# Minibinder swaps against a RadC family protein

The target is a RadC family protein from Gammaproteobacteria.

Target sequence: MQLTMKPGASNEGNGEYQERVIREAISILESRYQDHNVKTAVFTSPPLVKDYLKLRMAGYEREVFAVLLLDSQHRLIACEELFFGTIDAAAVYPREVVKLTLSRNAAAVIFGHNHPSGIPEPSSADRRITERLVNALATVDVPVLDHLVIGQVDVVSFAERGWL

Starting binder: QFTYSDAKAAYRLLFHALEQHSDRRDREQDYRVMDRVADLMSDAIYRSYRRARRRAGGDRAARRAARRRFRRAERELERDREEGDEAYDRR

Here is the predicted structure of the unmutated complex.
Amino acid sequence: MQLTMKPGASNEGNGEYQERVIREAISILESRYQDHNVKTAVFTSPPLVKDYLKLRMAGYEREVFAVLLLDSQHRLIACEELFFGTIDAAAVYPREVVKLTLSRNAAAVIFGHNHPSGIPEPSSADRRITERLVNALATVDVPVLDHLVIGQVDVVSFAERGWL
Amino acid sequence: QFTYSDAKAAYRLLFHALEQHSDRRDREQDYRVMDRVADLMSDAIYRSYRRARRRAGGDRAARRAARRRFRRAERELERDREEGDEAYDRR
Repeated sequence: MQLTMKPGASNEGNGEYQERVIREAISILESRYQDHNVKTAVFTSPPLVKDYLKLRMAGYEREVFAVLLLDSQHRLIACEELFFGTIDAAAVYPREVVKLTLSRNAAAVIFGHNHPSGIPEPSSADRRITERLVNALATVDVPVLDHLVIGQVDVVSFAERGWL
Repeated sequence: QFTYSDAKAAYRLLFHALEQHSDRRDREQDYRVMDRVADLMSDAIYRSYRRARRRAGGDRAARRAARRRFRRAERELERDREEGDEAYDRR
């Protein structure tokens, strides 16, 4: 019998154990969401989608723009993190998002990005790029179901604001 | 880096996944990680209580308020765990 130790008390700091558990949770969830034999409602449930993107992105130290690529049943094909840095630097290119969407045969997408400030209110630049992306994807018949802006605690949904 | 809000989100997502799967190994894995996440939530609740107690010092009203918040959070977590146990036991 090995000696009994509390989690995080052996060779691992408390913060390292916490991060490992959260990473394990994320890994499990992605496996479940991509399982073609399981029907999930996660990406048609606004509270659950907010939870998922918050879990992945709220701790990022830089702005990251992510695309959730969904099949026709709204199951997760992939979560692609495309751009790093401030969005006002015009790092998000509609042609690259369209290429990605088509290459993965996505039937729909959800956008997400974090604000390292912790404040999820969308900027005018966020709104403008979202409009451009929606227009670009509409030409290839791919709906944008939402755009979620991730703060430290709260998440803002473009769809709930009536902007989509 | 890790917050109560993050752990709660993970717990809710795993709970939903647990309800969707019939494969025994997947359900056991989901449930085991849910239990670990619930432990993180418990630790965060306790740390928040300790911080509130330190801030209150000798202020009896503030100390009572901190204890009420702590017990409320504990009861919510216990209900979440009970619901998780029930979902796991369903086949």

All structures here, and all gains, losses and ties, are computed rather than measured.

## Mutant 1: F to H at position 2, A to L at 10, Q to K at 20, D to S at 26

In the starting binder, the first template, F2 contacts target Q18 and I22, A10 meets target L55, and D26 pairs with target R32. Q20 is peripheral.

Computed binding goes down sharply. L10 adds target I22 and A25, but H2 disengages and S26 loses the salt bridge. Those losses may outweigh the added packing, or leucine may crowd the site.

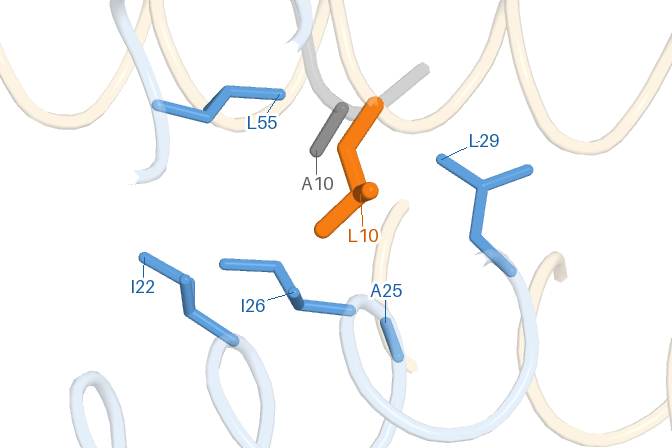
A to L at position 10, with the old side chain gray, the new one orange, and target residues including I22, A25 and L55 blue. Here and below, any dashes link polar atoms that lie close in one sampled model; the description keeps to bonds found in a majority of the models.

## Mutant 2: F to L at position 2, A to S at 9, L to R at 40

Binder F2 rests on target Q18 and I22, A9 on target D51, and L40 on target Y17, Q18, V21 and I22.

The mutant comes out behind in the prediction. S9 hydrogen-bonds to target D51, but L2 loses its hold and R40 keeps only target Y17 and Q18. Reduced hydrophobic packing is a plausible cause.

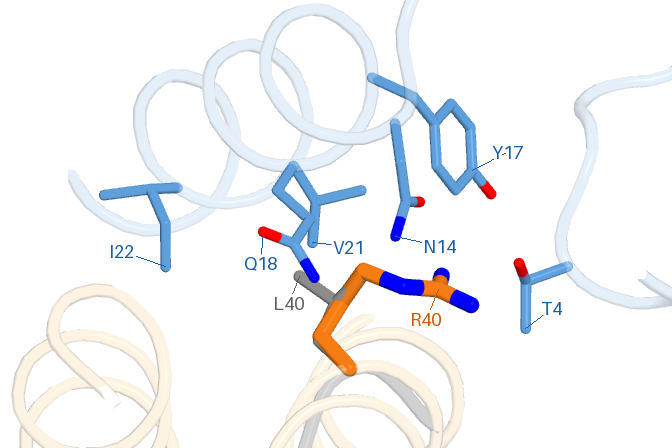
L to R at position 40, beside target Y17, Q18, V21 and I22.

## Mutant 3: F to H at position 2, A to V at 10, V to K at 37

Binder F2 lies against target Q18 and I22, and A10 against target L55, while V37 grazes target V21.

This one scores far below the template, and no reliable complex emerges. Branched valine may fit poorly, or lysine may bring charge too near a nonpolar surface.

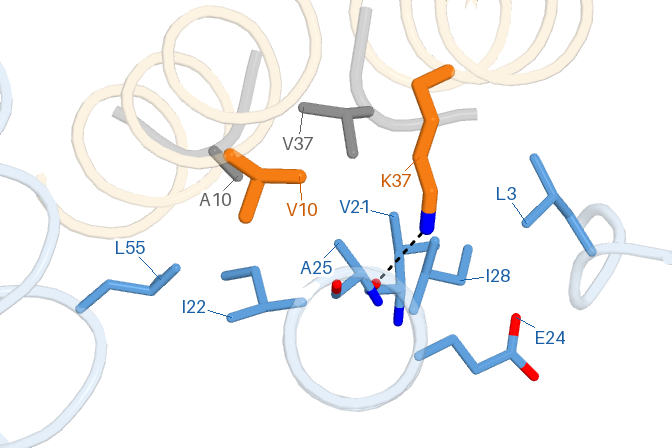
A to V at position 10 and V to K at 37, near target V21, I22 and L55.

## Mutant 4: H to S at position 21, D to E at 35, L to A at 40, E to R at 82

Binder loop residue H21 touches target R32 and V38, and L40 covers the patch around target V21. Binder D35 and E82 have no lasting partners.

Computed binding is essentially unchanged. S21 disengages and A40 keeps only target Q18, but binder V37 gains target V21 and F2 gains target R23, perhaps compensating.

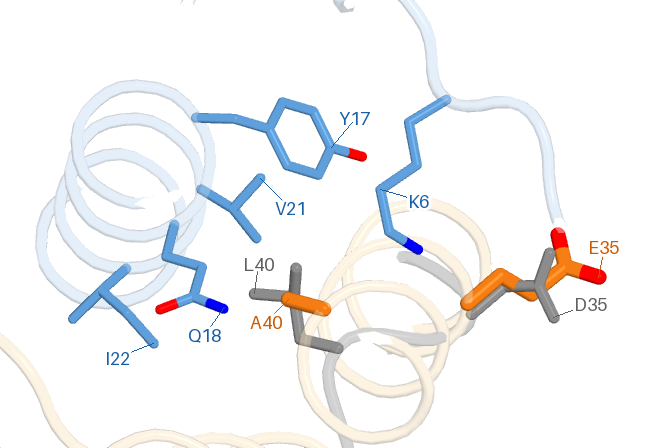
L to A at position 40 and D to E at 35, with target Y17, Q18 and V21.

## Mutant 5: A to G at position 10, R to A at 12, L to V at 13

On the binder's first helix, A10 meets target L55, R12 pairs with target D51, and L13 nestles among target L29, L48, D51 and Y52.

The prediction puts this mutant far behind, without a trustworthy placement. Each swap shrinks a contact residue, and glycine may also loosen the helix.

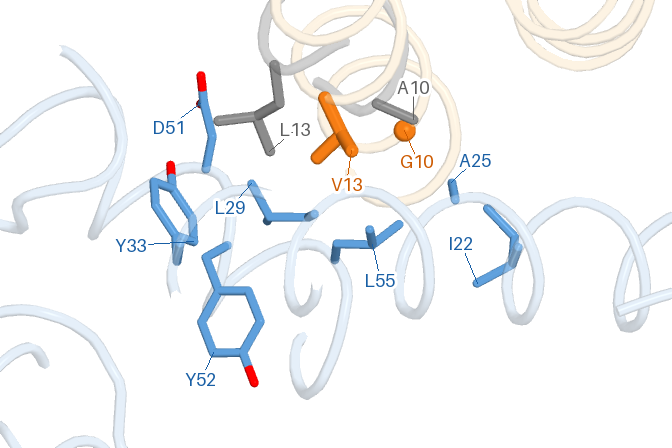
L to V at position 13 and A to G at 10, facing target L29, Y52 and L55.

## Mutant 6: S to Y at position 5, D to Q at 6, A to I at 7

Early in the first helix, S5 hydrogen-bonds to target K54. D6 and A7 only brush target L55 and I22, respectively.

Computed binding goes up, and this mutant becomes the template. Y5 reaches target V153, and I7 meets target I22. Q6 hydrogen-bonds to the backbone of target K54 and L55 and rests against L55 and A58. Longer side chains probably fill unused space, though no single swap can be credited.

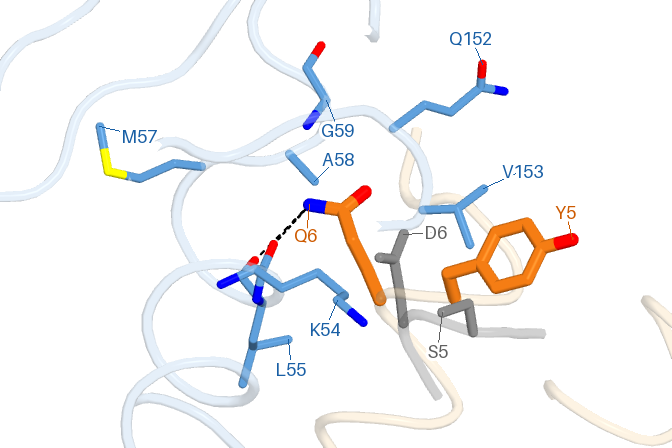
D to Q at position 6 and S to Y at 5, with target K54, L55, A58 and V153.

## Mutant 7: F to N at position 2, A to N at 9, R to W at 12, L to W at 13

Binder F2 now touches target Q18, E19 and I22. A9 and R12 engage target D51, and L13 fills the site between target L29 and Y52.

The result scores far below the template, and its placement is uncertain. Tryptophan may be too bulky for the leucine site, and W12 cannot form a salt bridge.

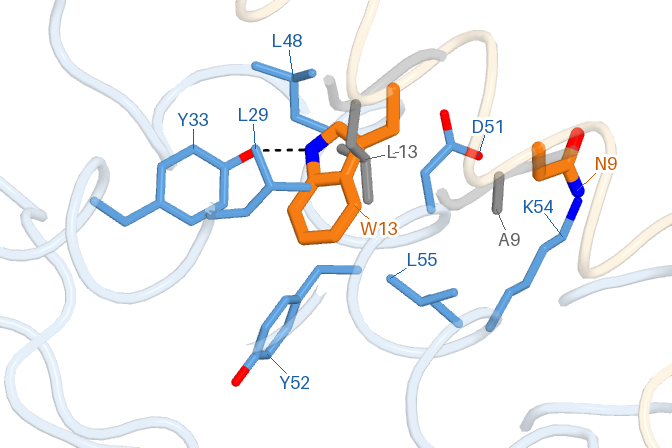
L to W at position 13 and A to N at 9, near target L29, D51 and Y52.

## Mutant 8: F to I at position 2, Y to M at 5, L to A at 13, E to Y at 74

Binder F2 covers target Q18, E19 and I22, Y5 meets target V153, and L13 contacts target L29, L48, D51 and Y52. E74 skims target M1.

Computed binding goes down. I2 keeps its packing partners, binder M5 adds target K54, A58 and Q152, and Y74 is unengaged. A13 retains only target L29, so an underfilled site is the likeliest cost.

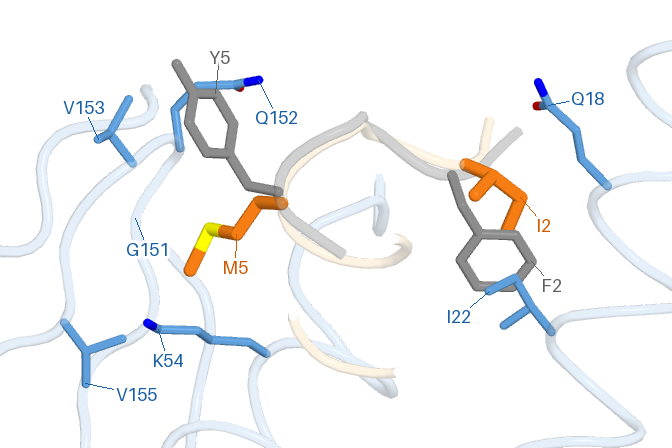
Y to M at position 5 and F to I at 2, with target I22, K54 and V153.

## Mutant 9: Q to S at position 1, A to L at 10, Y to E at 46, R to A at 47

Binder A10 sits on target L55 and Y46 on target L3. Q1 and R47 make only glancing contacts.

The mutant comes out behind in the prediction. L10 again adds target I22 and A25, while E46 loses target L3 and F2 loses its backbone hydrogen bond to target Q18. The larger leucine may displace its neighbours.

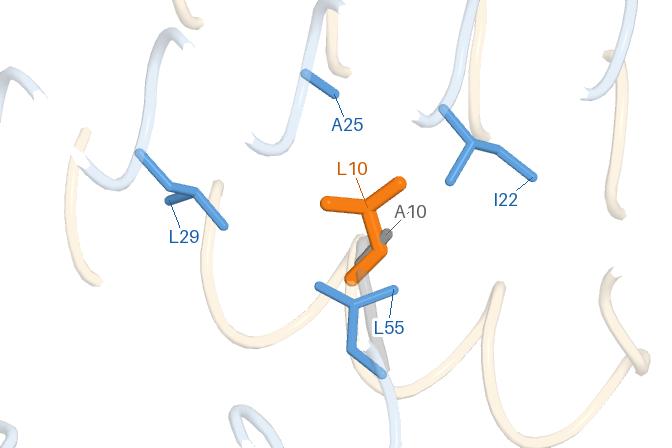
A to L at position 10, among target I22, A25, L29 and L55.

## Mutant 10: Q to W at position 6, Q to N at 29, D to R at 30

Binder Q6 bonds to the target backbone. On the second helix, Q29 hydrogen-bonds to target R32, and D30 pairs with the same arginine.

Computed binding goes down steeply. W6 touches target K54, A58 and G59 without the backbone bonds. N29 and binder D26 both release target R32, while R30 puts positive charge beside it. Repulsion probably contributes, despite a new bond from binder Q20 to that arginine.

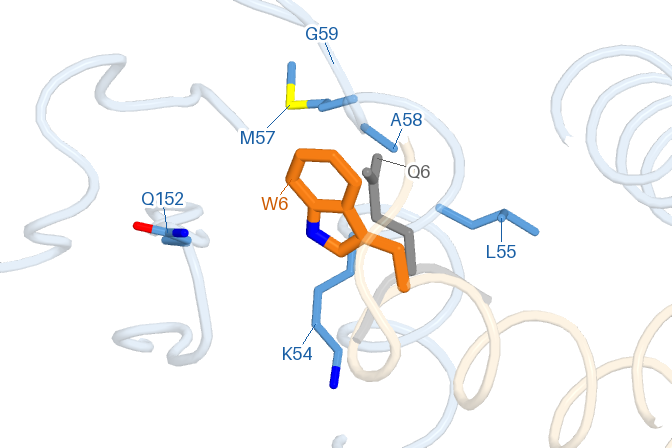
Q to W at position 6, beside target K54, A58 and G59.

## Mutant 11: Y to L at position 5, A to G at 10, R to L at 36

Binder Y5 touches target V153 and A10 touches target L55. R36 lies across target V21 and forms a salt bridge with target E24.

This combination scores far below the template. L5 keeps its partner, but G10 hardly reaches target L55. L36 contacts target L3 and V21 without the salt bridge. Lost charge pairing and a more flexible helix could both matter.

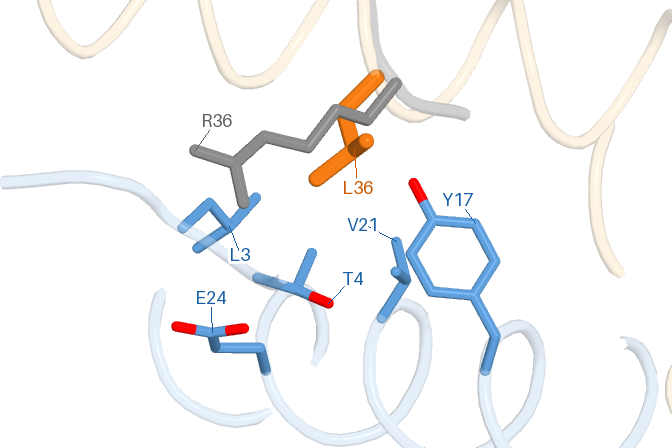
R to L at position 36, near target L3, V21 and E24.

## Mutant 12: Q to Y at position 6, L to R at 13, R to Y at 36

Binder Q6 bonds to the target backbone, L13 sits between target L29 and Y52, and R36 pairs with target E24.

In the prediction it comes out far behind, with no dependable binding arrangement. Burying arginine in a largely hydrophobic site is one likely problem.

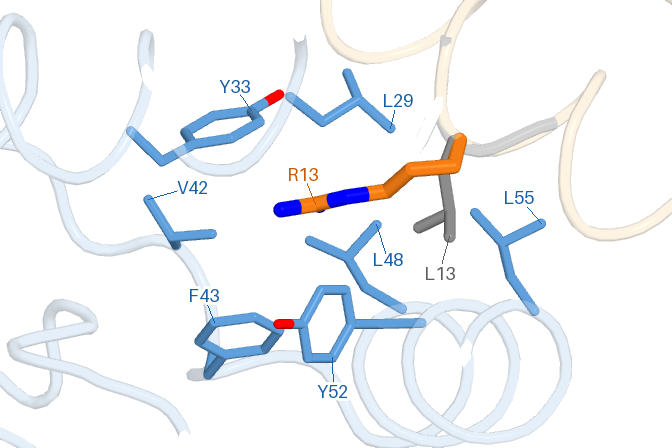
L to R at position 13, among target L29, L48 and Y52.

## Mutant 13: D to G at position 26, D to H at 43, E to D at 74

Binder D26 holds target R32 through a salt bridge and a backbone hydrogen bond, but lies near the like-charged target D35. D43 is free, and E74 grazes target M1.

Computed binding stays about level. G26 keeps only the backbone bond, Q29 releases target R32, H43 meets target E12, and D74 is unengaged. This salt bridge seems dispensable, or its loss is offset.

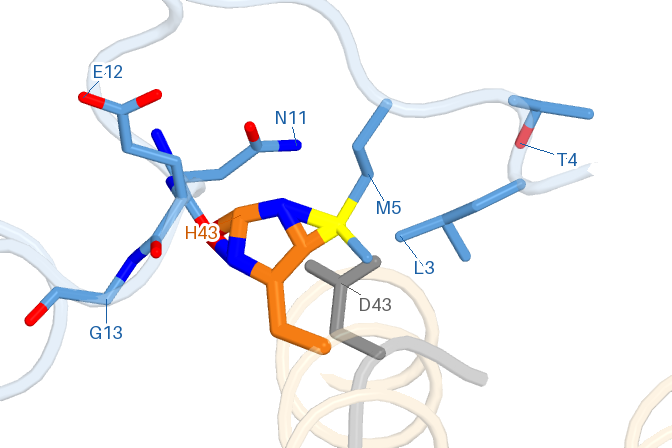
D to H at position 43, near target N11, E12 and G13.

## Mutant 14: Q to E at position 1, Q to D at 6, V to G at 33

Binder Q1 is peripheral, Q6 bonds to the target backbone, and V33 rests on target E24, A25 and I28.

The mutant scores below the template. E1 engages target Q18 and G59, and D6 trades the backbone bonds for a salt bridge with target K54. G33 scarcely reaches target I28. The new contacts apparently cannot replace those lost.

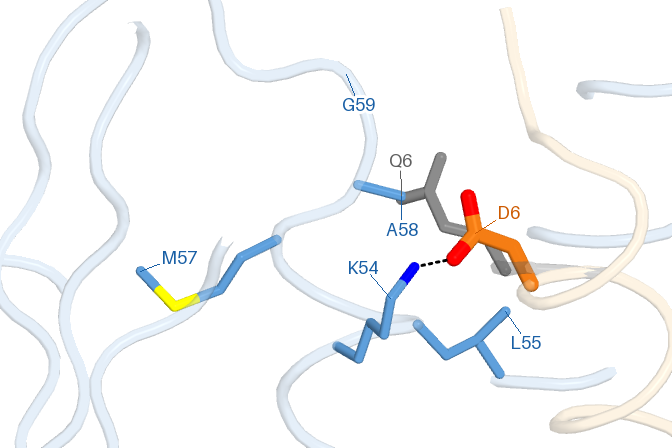
Q to D at position 6, beside target K54, L55 and A58.

## Mutant 15: F to P at position 2, I to V at 7, R to K at 36, E to A at 74

Binder F2 and I7 share target I22, R36 engages target V21 and E24, and E74 brushes target M1.

The prediction is roughly a tie. P2 still covers target Q18, E19 and I22, and K36 preserves the packing and salt bridge. V7 eases away from target I22, while A74 meets target M1. Retaining the main interactions probably explains the tolerance.

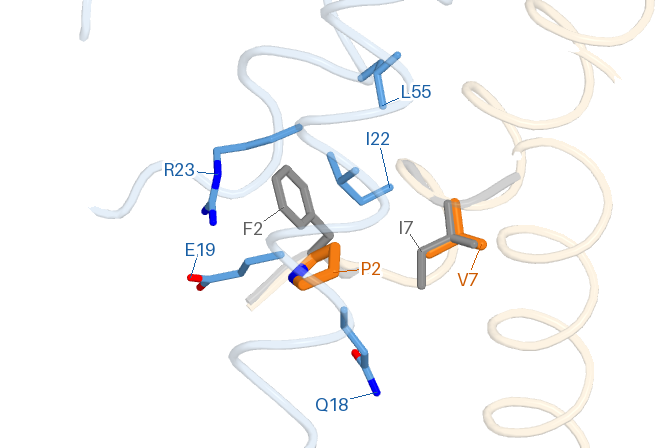
F to P at position 2 and I to V at 7, with target Q18, E19 and I22.

## Mutant 16: A to E at position 17, D to L at 30, R to E at 32, D to N at 89

Binder A17, on the first helix, just reaches target L29, and D30 pairs with target R32. The binder's own R32 and D89 have no stable partners.

The mutant comes out ahead in the prediction and becomes the template. E17 forms a salt bridge with target R32 and touches target Y33. Binder L30 leans on that arginine and S22 hydrogen-bonds to it, although D26 and Q29 lose their hydrogen bonds there. Pairing the arginine's charge while covering its nonpolar stem may explain the gain, despite binder E32 lying near target E24.

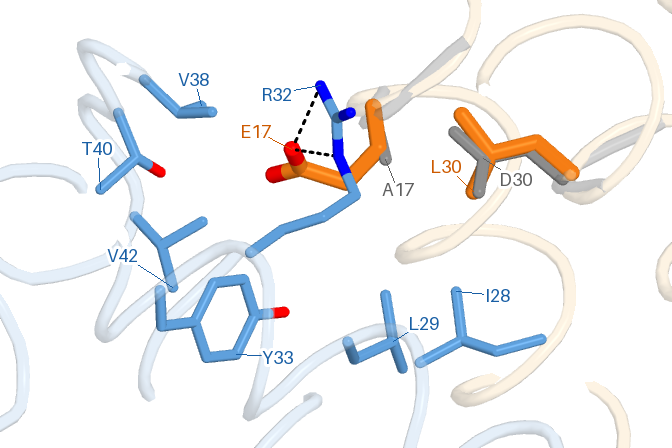
A to E at position 17 and D to L at 30, around target R32 and Y33.

## Mutant 17: V to I at position 33, D to A at 43, R to S at 47, E to R at 86

Binder V33 contacts target A25 and I28. D43 and R47 are marginal, and E86 has no steady partner.

Computed binding hardly moves. I33 adds target E24, and the other new residues stay unengaged. Either branched hydrophobic residue appears to suit position 33.

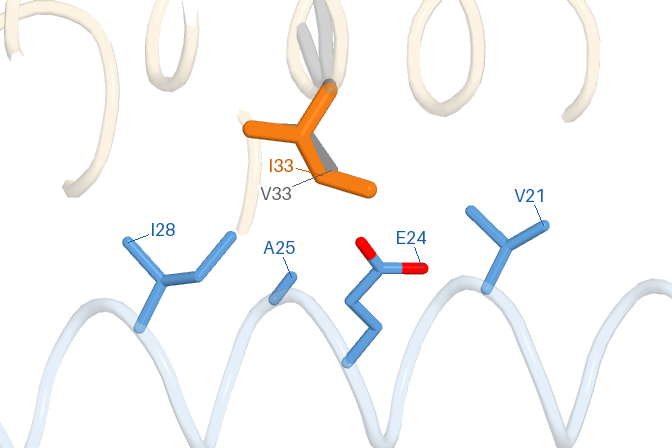
V to I at position 33, against target E24, A25 and I28.

## Mutant 18: Q to M at position 6, I to F at 7, E to A at 17

Binder Q6 bonds to the target backbone, I7 touches target I22, and E17 engages target R32 and Y33.

This mutant scores about even with the template, which is kept. M6 lies on target A58 and G59, F7 adds target Q18, and L30 gains target I28. A17 touches target R32 without a salt bridge. Extra packing may balance the lost polar bonds.

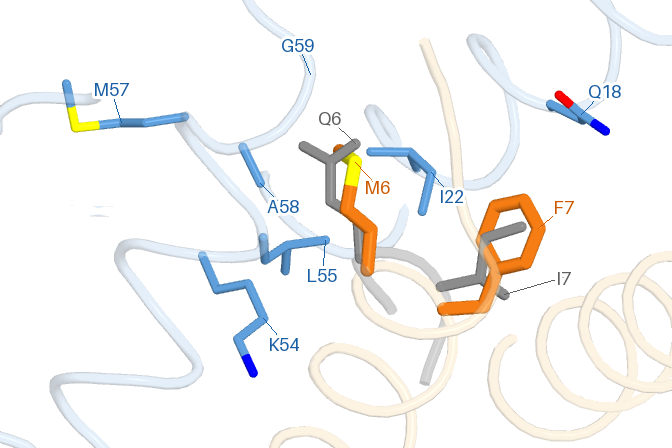
Q to M at position 6 and I to F at 7, near target Q18, I22, A58 and G59.

## The resulting design

Mutant 16 is the best overall, scoring above the start with a confidently modelled interface. It carries Y5, Q6 and I7 from mutant 6, plus E17, L30, E32 and N89.

Final binder: QFTYYQIKAAYRLLFHELEQHSDRRDREQLYEVMDRVADLMSDAIYRSYRRARRRAGGDRAARRAARRRFRRAERELERDREEGDEAYNRR

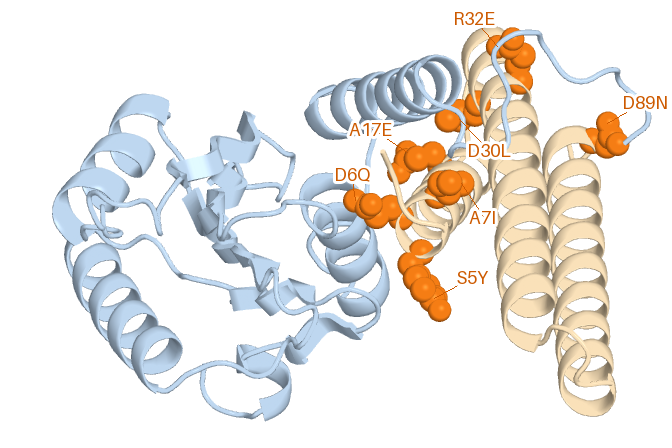
The whole final complex, with the target pale blue, the binder pale orange, and side chains that differ from the start as orange spheres.

## What this target wants from a binder

Because swaps always come in groups, preferences at single positions are inferences. On the binder's first helix, the predictions favor leucine at 13, among target L29, L48 and Y52, and alanine at 10, against target L55. Every mutant changing either falls behind, as do those removing binder R12, the partner of target D51. Positions 5 to 7 favor larger, uncharged side chains such as tyrosine, glutamine and isoleucine.

Around target R32, the predictions favor an acid at binder position 17 together with leucine at 30. Further along the second helix, they favor valine or isoleucine at 33, and arginine or lysine at 36 opposite target E24. At position 2, phenylalanine or proline maintains packing on target I22.

The predictions argue against glycine at 10 or 33, larger residues at 10, small, bulky or charged replacements at 13, aromatics at 6, and positive charge at 30.